Interviewer: The target is a methyltransferase small domain-containing protein from Rhodobacterales: MNTAIRTLPDPETLVLSDKIKVPEAVTKDPIIGQELTVSEEVSAESWLTSILRSQDVIEIGCDVGRRAAYLSQVARRIVCTDTEAKRRTFAEQTIAMNRVCNTVVVDDLKPEDLALGDVLLLNSRRPISQKHLDAISDRPTRMIVVLGPLSKELARDILSAGYEYCSEFSRGAVFCAEAA

The starting binder is a nanobody: QVQLVETGGGLVQAGGSLRLSCAASGRTIEDYVMAWFRQAPGTEREFVALIGIFGFAKYADSVKGRFVISRDNDKNMAYLQMNSLKSEDTAIYYCGAVEGGSFKELVYPSAYDYWGQGTQVTVSS

Computed backbone of the complex, before any changes:
Amino acid sequence: MNTAIRTLPDPETLVLSDKIKVPEAVTKDPIIGQELTVSEEVSAESWLTSILRSQDVIEIGCDVGRRAAYLSQVARRIVCTDTEAKRRTFAEQTIAMNRVCNTVVVDDLKPEDLALGDVLLLNSRRPISQKHLDAISDRPTRMIVVLGPLSKELARDILSAGYEYCSEFSRGAVFCAEAA
Amino acid sequence: QVQLVETGGGLVQAGGSLRLSCAASGRTIEDYVMAWFRQAPGTEREFVALIGIFGFAKYADSVKGRFVISRDNDKNMAYLQMNSLKSEDTAIYYCGAVEGGSFKELVYPSAYDYWGQGTQVTVSS
């Protein structure tokens, strides 16, 4: 009998790695590489990792996959996409080179598939397709987290769908399907 | 290392108006939720209003429609415009700041990391 199964580490005592490797081609890309050097560190806001712990996450705007690879350490699973194919290819490479097992990058995330998540994570620094914005009106997840700038239009769309603006932090806003 | 200083308190007759200011130093407030609380003698500090990082405002039911909270990140200031003042608004008003949280928890004083020293508002009948 293997008793190690009974003594799994307490998740709260795990040290999260913030050193996510990206393909060399990312750092050499004249546009993406420059954006990477000026973007914020993906290392966790403690609030974001706390919210996403053990959750099924849908990420829109995964960029080159750095955030998804980091959050894979706390989320149950992540499905992510980006409108730009080059970034999706880089994200797949990032996921593979960091040995991430619970994250998949999809080329064509259908609007109805948003409902497969507990949390919809929107990176507002990346384009969000209209089909995904329209799908928000169906309240597909119990929570929406917006990372980056929160436009009045996006906030209105989320609120009009019946979400409540329940929390905010310096780098993100949280909308909940129910007040509680 | 945020220091907060409230000003604008004083004596006013019922039905009058006052504008409180909260001057911040040490750090810019653009990354902070800013709030006003008040405390009358013999009571606990109670929530009045908050304004979020992205401009969302929330009010206690007792002041809704009469008070307006605002922020000016360029001047590093938060404000509380108090109109139609009543005698029950008499209290010491405190400005608080925190880097974020749940709005349900942000109505409690324990959610805030930084406080000013308070400014007295007295509403006479």

Where do they meet?

Designer: Mainly along the target's strand from Tyr165 to Phe169, the turn after it and nearby Leu150. The nanobody's CDR3 pairs with that strand backbone to backbone, while CDR1 and CDR2 lie alongside. Numbering is sequential along each chain, not an antibody scheme, so anything above 125 is the target's. All structures and outcomes here are computed, not measured. Each mutant is built on and compared with the best design so far, the reference.

Interviewer: In CDR2, Phe54 rests against Leu150, Glu168, Gly172 and Ala173. Briefly, what does F54N do to binding?

Designer: It is predicted to impair it. No reliable pose emerges, probably because a small polar amide cannot cover the surface the ring did.

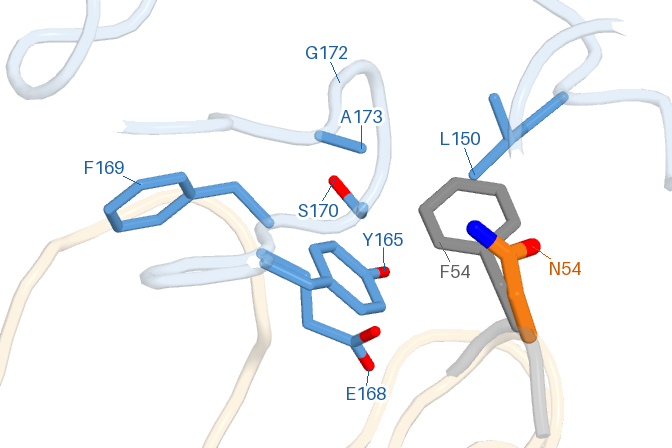
F54N on the reference pose near Leu150, Glu168 and Ala173, with the old side chain gray, the new one orange and target residues blue. Here and below, any dashes link polar atoms that lie close in one sampled model; a bond that most other predictions lack is treated as absent in the text.

Interviewer: Take F54Y with F103W and L106F in CDR3. Phe103 lies along Tyr165 to Glu168, and Leu106 has no steady contact. Is this mutant predicted to be the better binder?

Designer: Yes, far better, and it becomes the reference. Tyr54 keeps the old packing and adds hydrogen bonds to the backbone of Phe169 and Gly172. Trp103 lies on Tyr165, Cys166 and Glu168, retaining the backbone bond to Cys166, and Phe106 reaches Glu168. The hydroxyl and broader aromatic surfaces may all help, but their shares cannot be separated.

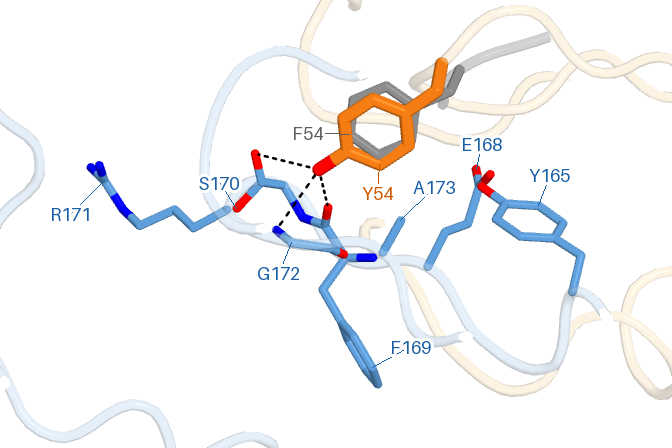
F54Y beside Glu168, Phe169, Gly172 and Ala173.

Interviewer: Should G52A with Y54N count as a gain in binding? Gly52, in CDR2, only grazes Glu168, while Tyr54 is bonded to the turn.

Designer: No, it is a large predicted loss, with no dependable pose. Asparagine was already unfavorable at 54, so losing the ring is a plausible cause, though Ala52 may contribute.

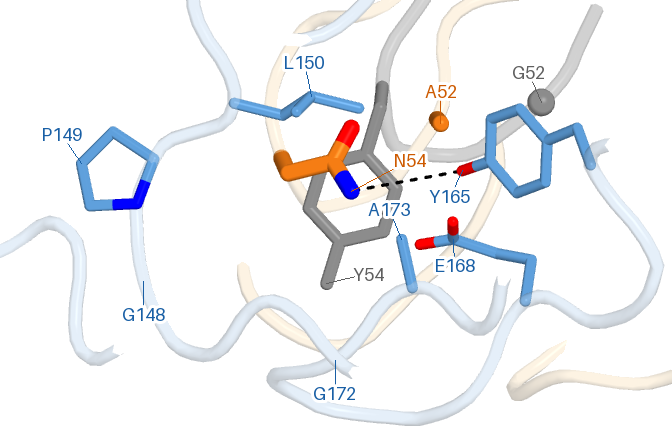
Y54N and G52A near Leu150, Tyr165 and Glu168.

Interviewer: Val33, in CDR1, sits against Glu168. With V33Y, would the binder hold on more firmly?

Designer: No, much less firmly, by prediction. The model cannot place it with confidence, which suggests too little room for a ring beside Glu168.

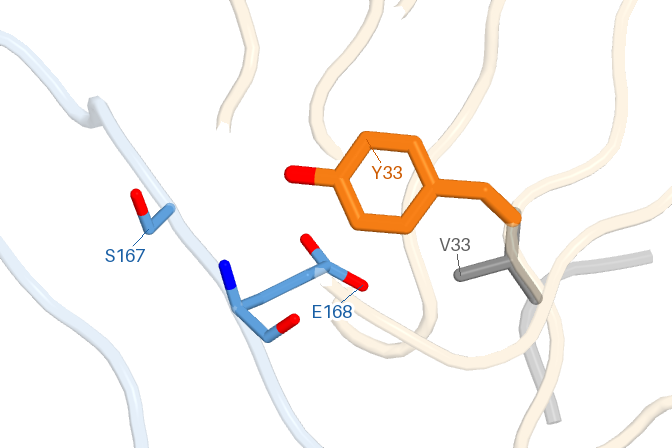
V33Y near Ser167 and Glu168.

Interviewer: Asp31, in CDR1, touches Ser170, and Ala111, in CDR3, has no lasting contact. Predict how D31S with A111R affects complex formation.

Designer: It is predicted to be favored, so both mutations enter the reference. Ser31 still touches Ser170, Arg111 makes no steady contact, and the binder's Phe56 now reaches Leu159. Making the binder less negative might suit a site centered on a glutamate, but the contacts do not single out either mutation.

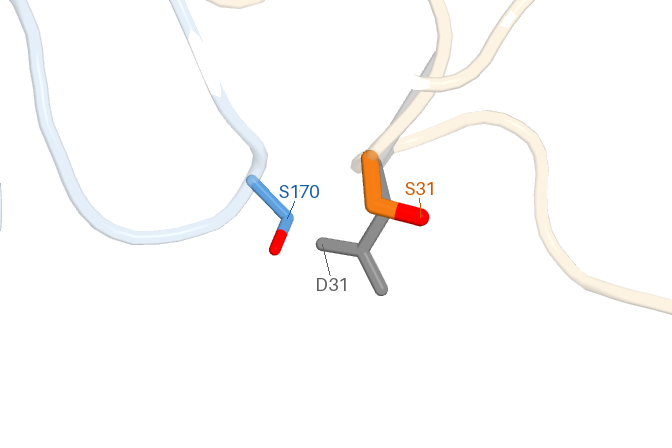
D31S next to Ser170.

Interviewer: Gly101 and Trp103 make the backbone bonds to Glu168 and Cys166, and Phe106 leans on Glu168. How do G101Y, W103Y and F106H together affect recognition?

Designer: Predicted recognition suffers badly, and no trustworthy pose remains. A bulky residue at 101 could disrupt the strand pairing, and the other two shrink the aromatic surface. Any of the three could be responsible.

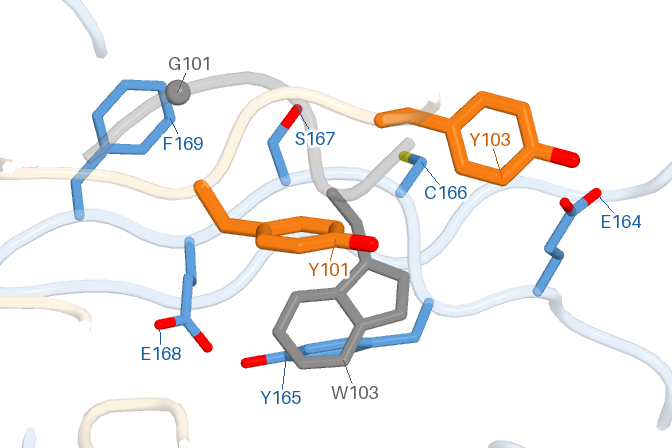
W103Y and G101Y on the reference pose, along Tyr165 to Phe169.

Interviewer: Back to Gly52 and its glancing contact with Glu168. What does G52A alone do to binding?

Designer: It sharply impairs predicted binding. One added methyl leaves the pose unresolved, perhaps because it crowds Glu168 while offering the carboxylate no hydrogen bond. A faint contact does not mean a position is free to change.

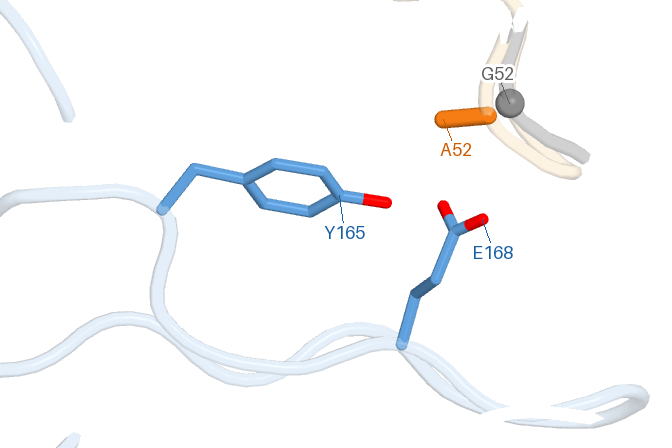
G52A near Tyr165 and Glu168.

Interviewer: Next come S31W, Y54L and E99I. Ser31 touches Ser170, Tyr54 lies against the turn, and Glu99 in CDR3 brushes Phe169 and Ser170. Is this predicted to bind better?

Designer: No, far worse, without a credible pose. All three put hydrophobic groups near the turn, and Leu54 cannot make tyrosine's side-chain hydrogen bonds, but this mutant cannot apportion the blame.

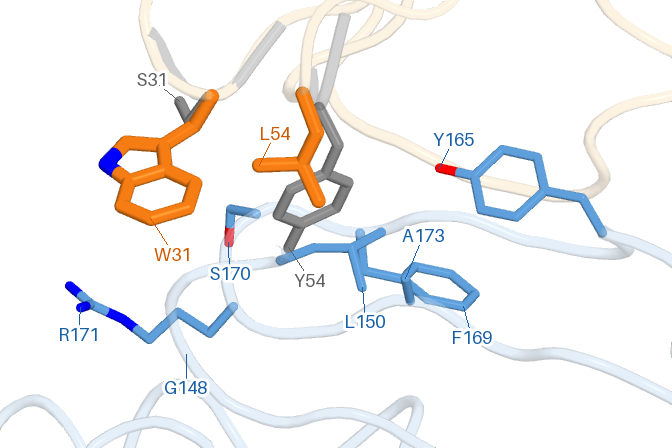
Y54L and S31W on the reference pose, near Leu150, Phe169 and Ser170.

Interviewer: Does Y54L by itself, replacing that ring between Leu150 and the turn, gain binding?

Designer: No, it loses heavily in the prediction, and the pose is again uncertain. Hydrophobicity alone seems insufficient. Phenylalanine did support a pose in the starting design, so a flat ring probably matters as well as the hydroxyl.

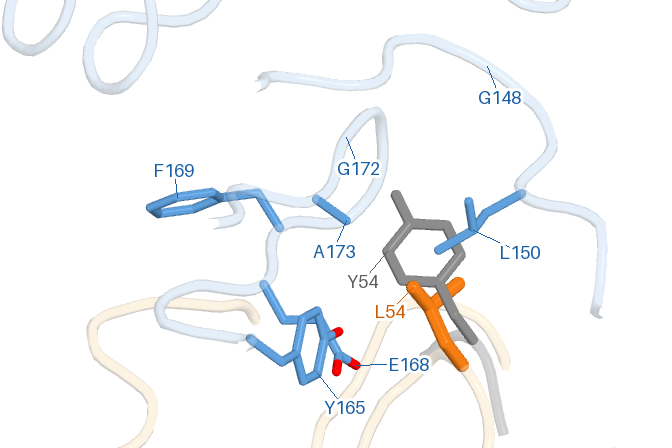
Y54L among Leu150, Glu168, Gly172 and Ala173.

Interviewer: Ser31 meets Ser170, Val33 meets Glu168, and Gly101 pairs with the Glu168 backbone. Would S31N, V33Y and G101M give a firmer hold?

Designer: No, the expected hold is much weaker, with no convincing placement. V33Y did that alone, so we learn little about Asn31 or Met101.

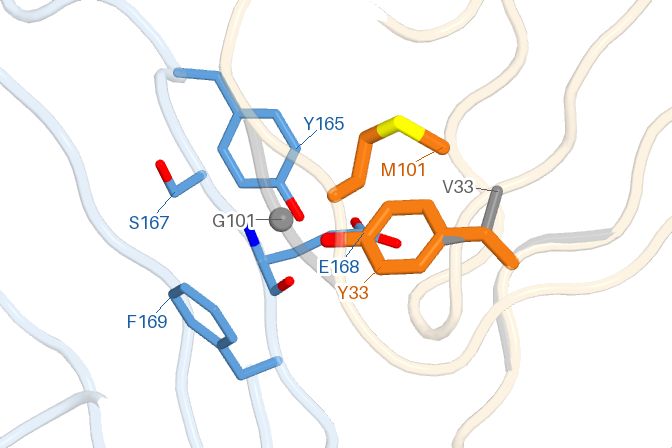
V33Y and G101M on the reference pose, near Ser167, Glu168 and Phe169.

Interviewer: Ser102 skims Cys166 and Ser167, and Trp103 lies along the strand. What do S102D and W103F mean for complex formation?

Designer: It is predicted to be strongly disfavored, and no clear pose appears. Phe103 was compatible with the starting complex, which casts some suspicion on putting a negative charge near Glu168. Losing tryptophan's larger surface may also matter.

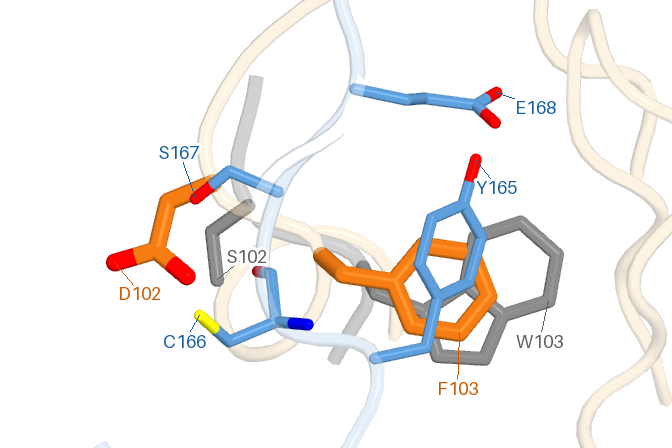
W103F and S102D beside Tyr165, Cys166, Ser167 and Glu168.

Interviewer: Ile53, in CDR2, contacts Glu168 and Phe169 and makes a backbone hydrogen bond to Glu168. If I53L accompanies Y54R, replacing the ring at the turn, how does recognition fare?

Designer: It suffers greatly in the prediction, although there is a pose. Leu53 keeps the bond but trades Phe169 for Ser170. Arg54 forms a salt bridge with Glu168 and hydrogen bonds to the backbone of Phe169 and Ser170. Meanwhile, Val33 loses Glu168 and Phe56 loses Leu159. The new polar contacts apparently do not make up for the altered packing, whichever mutation causes it.

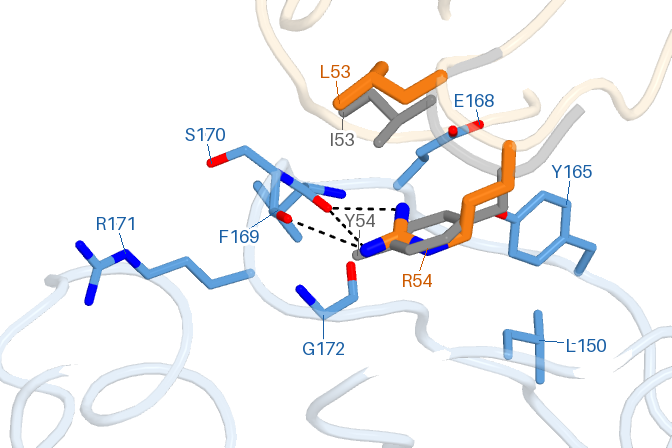
Y54R and I53L near Leu150, Glu168, Phe169 and Ser170.

Interviewer: Phe106 rests on Glu168. In brief, how does F106I affect binding?

Designer: It impairs predicted binding. Ile106 has no steady contact, like the original leucine. The ring probably reaches Glu168 where these shorter aliphatic side chains cannot.

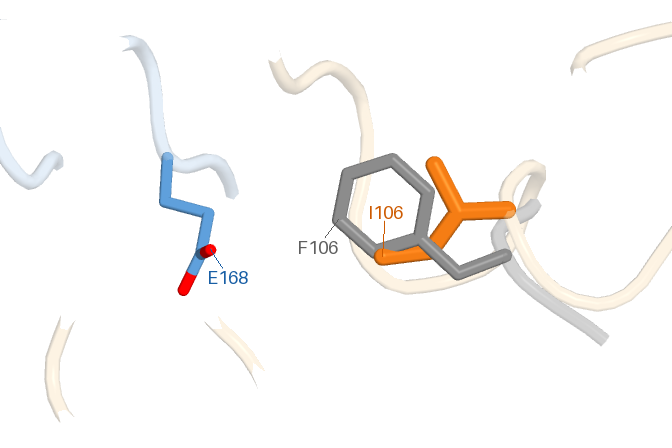
F106I near Glu168.

Interviewer: Gly100, in CDR3, lightly touches Glu168 and Phe169. Is G100N predicted to make a better binder?

Designer: No, a far worse one, with no settled pose. The slight contacts do not explain that. The loop may need glycine's small size or backbone freedom to bring Gly101 against the strand.

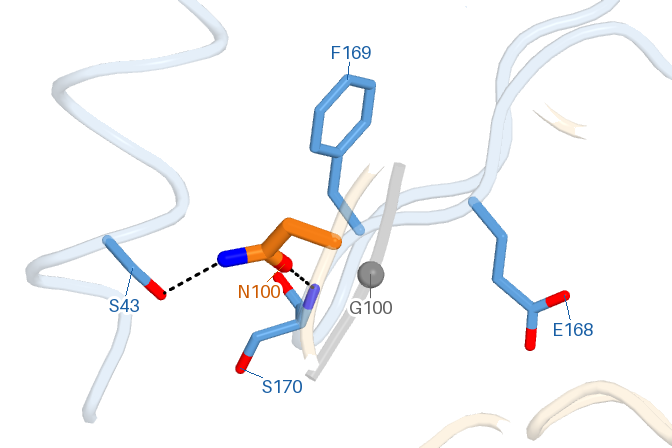
G100N near Glu168, Phe169 and Ser170.

Interviewer: Gly52 just reaches Glu168, and Ser102 just reaches Cys166 and Ser167. Is G52S with S102T a gain in binding?

Designer: No, it is a predicted loss. Ser52 hydrogen bonds to Glu168 and Thr102 keeps the same faint contacts, but Phe56 leaves Leu159. That bond may be why a pose survives with serine and not alanine, although the mutant's second change clouds the comparison.

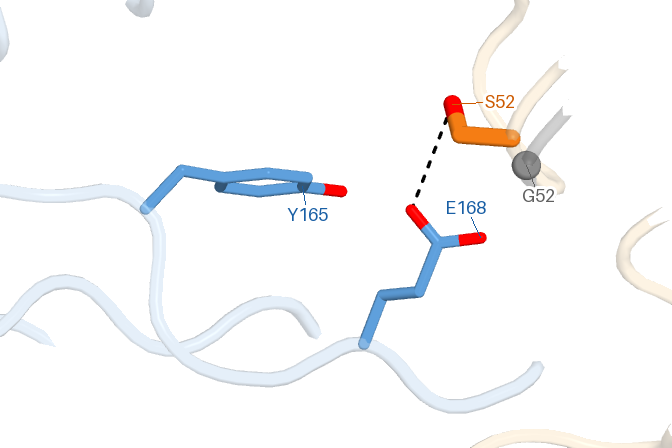
G52S near Tyr165 and Glu168.

Interviewer: And V33A, at the valine lying against Glu168? Would the binder hold more firmly?

Designer: Yes, the predicted hold is firmer, and this becomes the reference. Ala33 hardly touches Glu168. Given the result with tyrosine, a smaller side chain may leave the glutamate and surrounding loops room to settle.

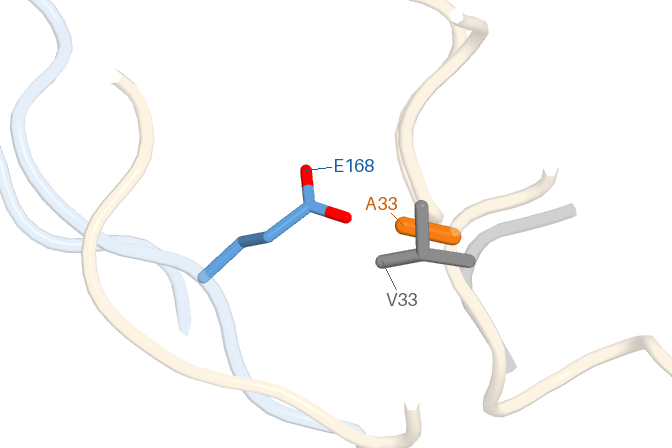
V33A beside Glu168.

Interviewer: Which design comes out best overall?

Designer: That one, carrying D31S, V33A, F54Y, F103W, L106F and A111R. It is predicted to bind far better than the start, with a confidently modelled interface: QVQLVETGGGLVQAGGSLRLSCAASGRTIESYAMAWFRQAPGTEREFVALIGIYGFAKYADSVKGRFVISRDNDKNMAYLQMNSLKSEDTAIYYCGAVEGGSWKEFVYPSRYDYWGQGTQVTVSS

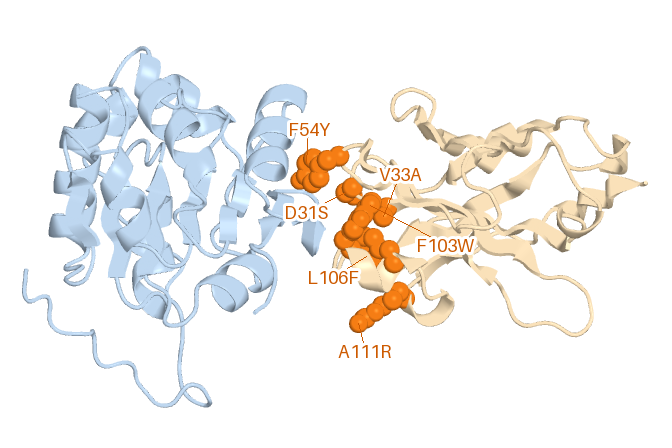
The final complex, with the target pale blue, the binder pale orange and side chains that differ from the start as orange spheres.

Interviewer: So what does this target want from a binder?

Designer: The predictions favor backbone pairing with its strand, Gly101 to Glu168 and Trp103 to Cys166, surrounded by aromatic side chains. Tyr54 covers Leu150 and Ala173 and, in the final design, hydrogen bonds to the backbone of Phe169, Ser170 and Gly172. Phe56 contacts Leu150, Leu159, Tyr165 and Phe175. Trp103 lies along the strand, while Phe106 and Ile53 pack against Glu168.

Close to that glutamate, they favor small residues: alanine at 33 and glycine at 52 and 100. Gly101 and Ser31 are also retained, though neither was changed alone. They argue against bulk at 33, against replacing the rings at 54 and 106 with non-aromatic side chains, and against assuming that an extra hydrogen bond or salt bridge will repay lost packing.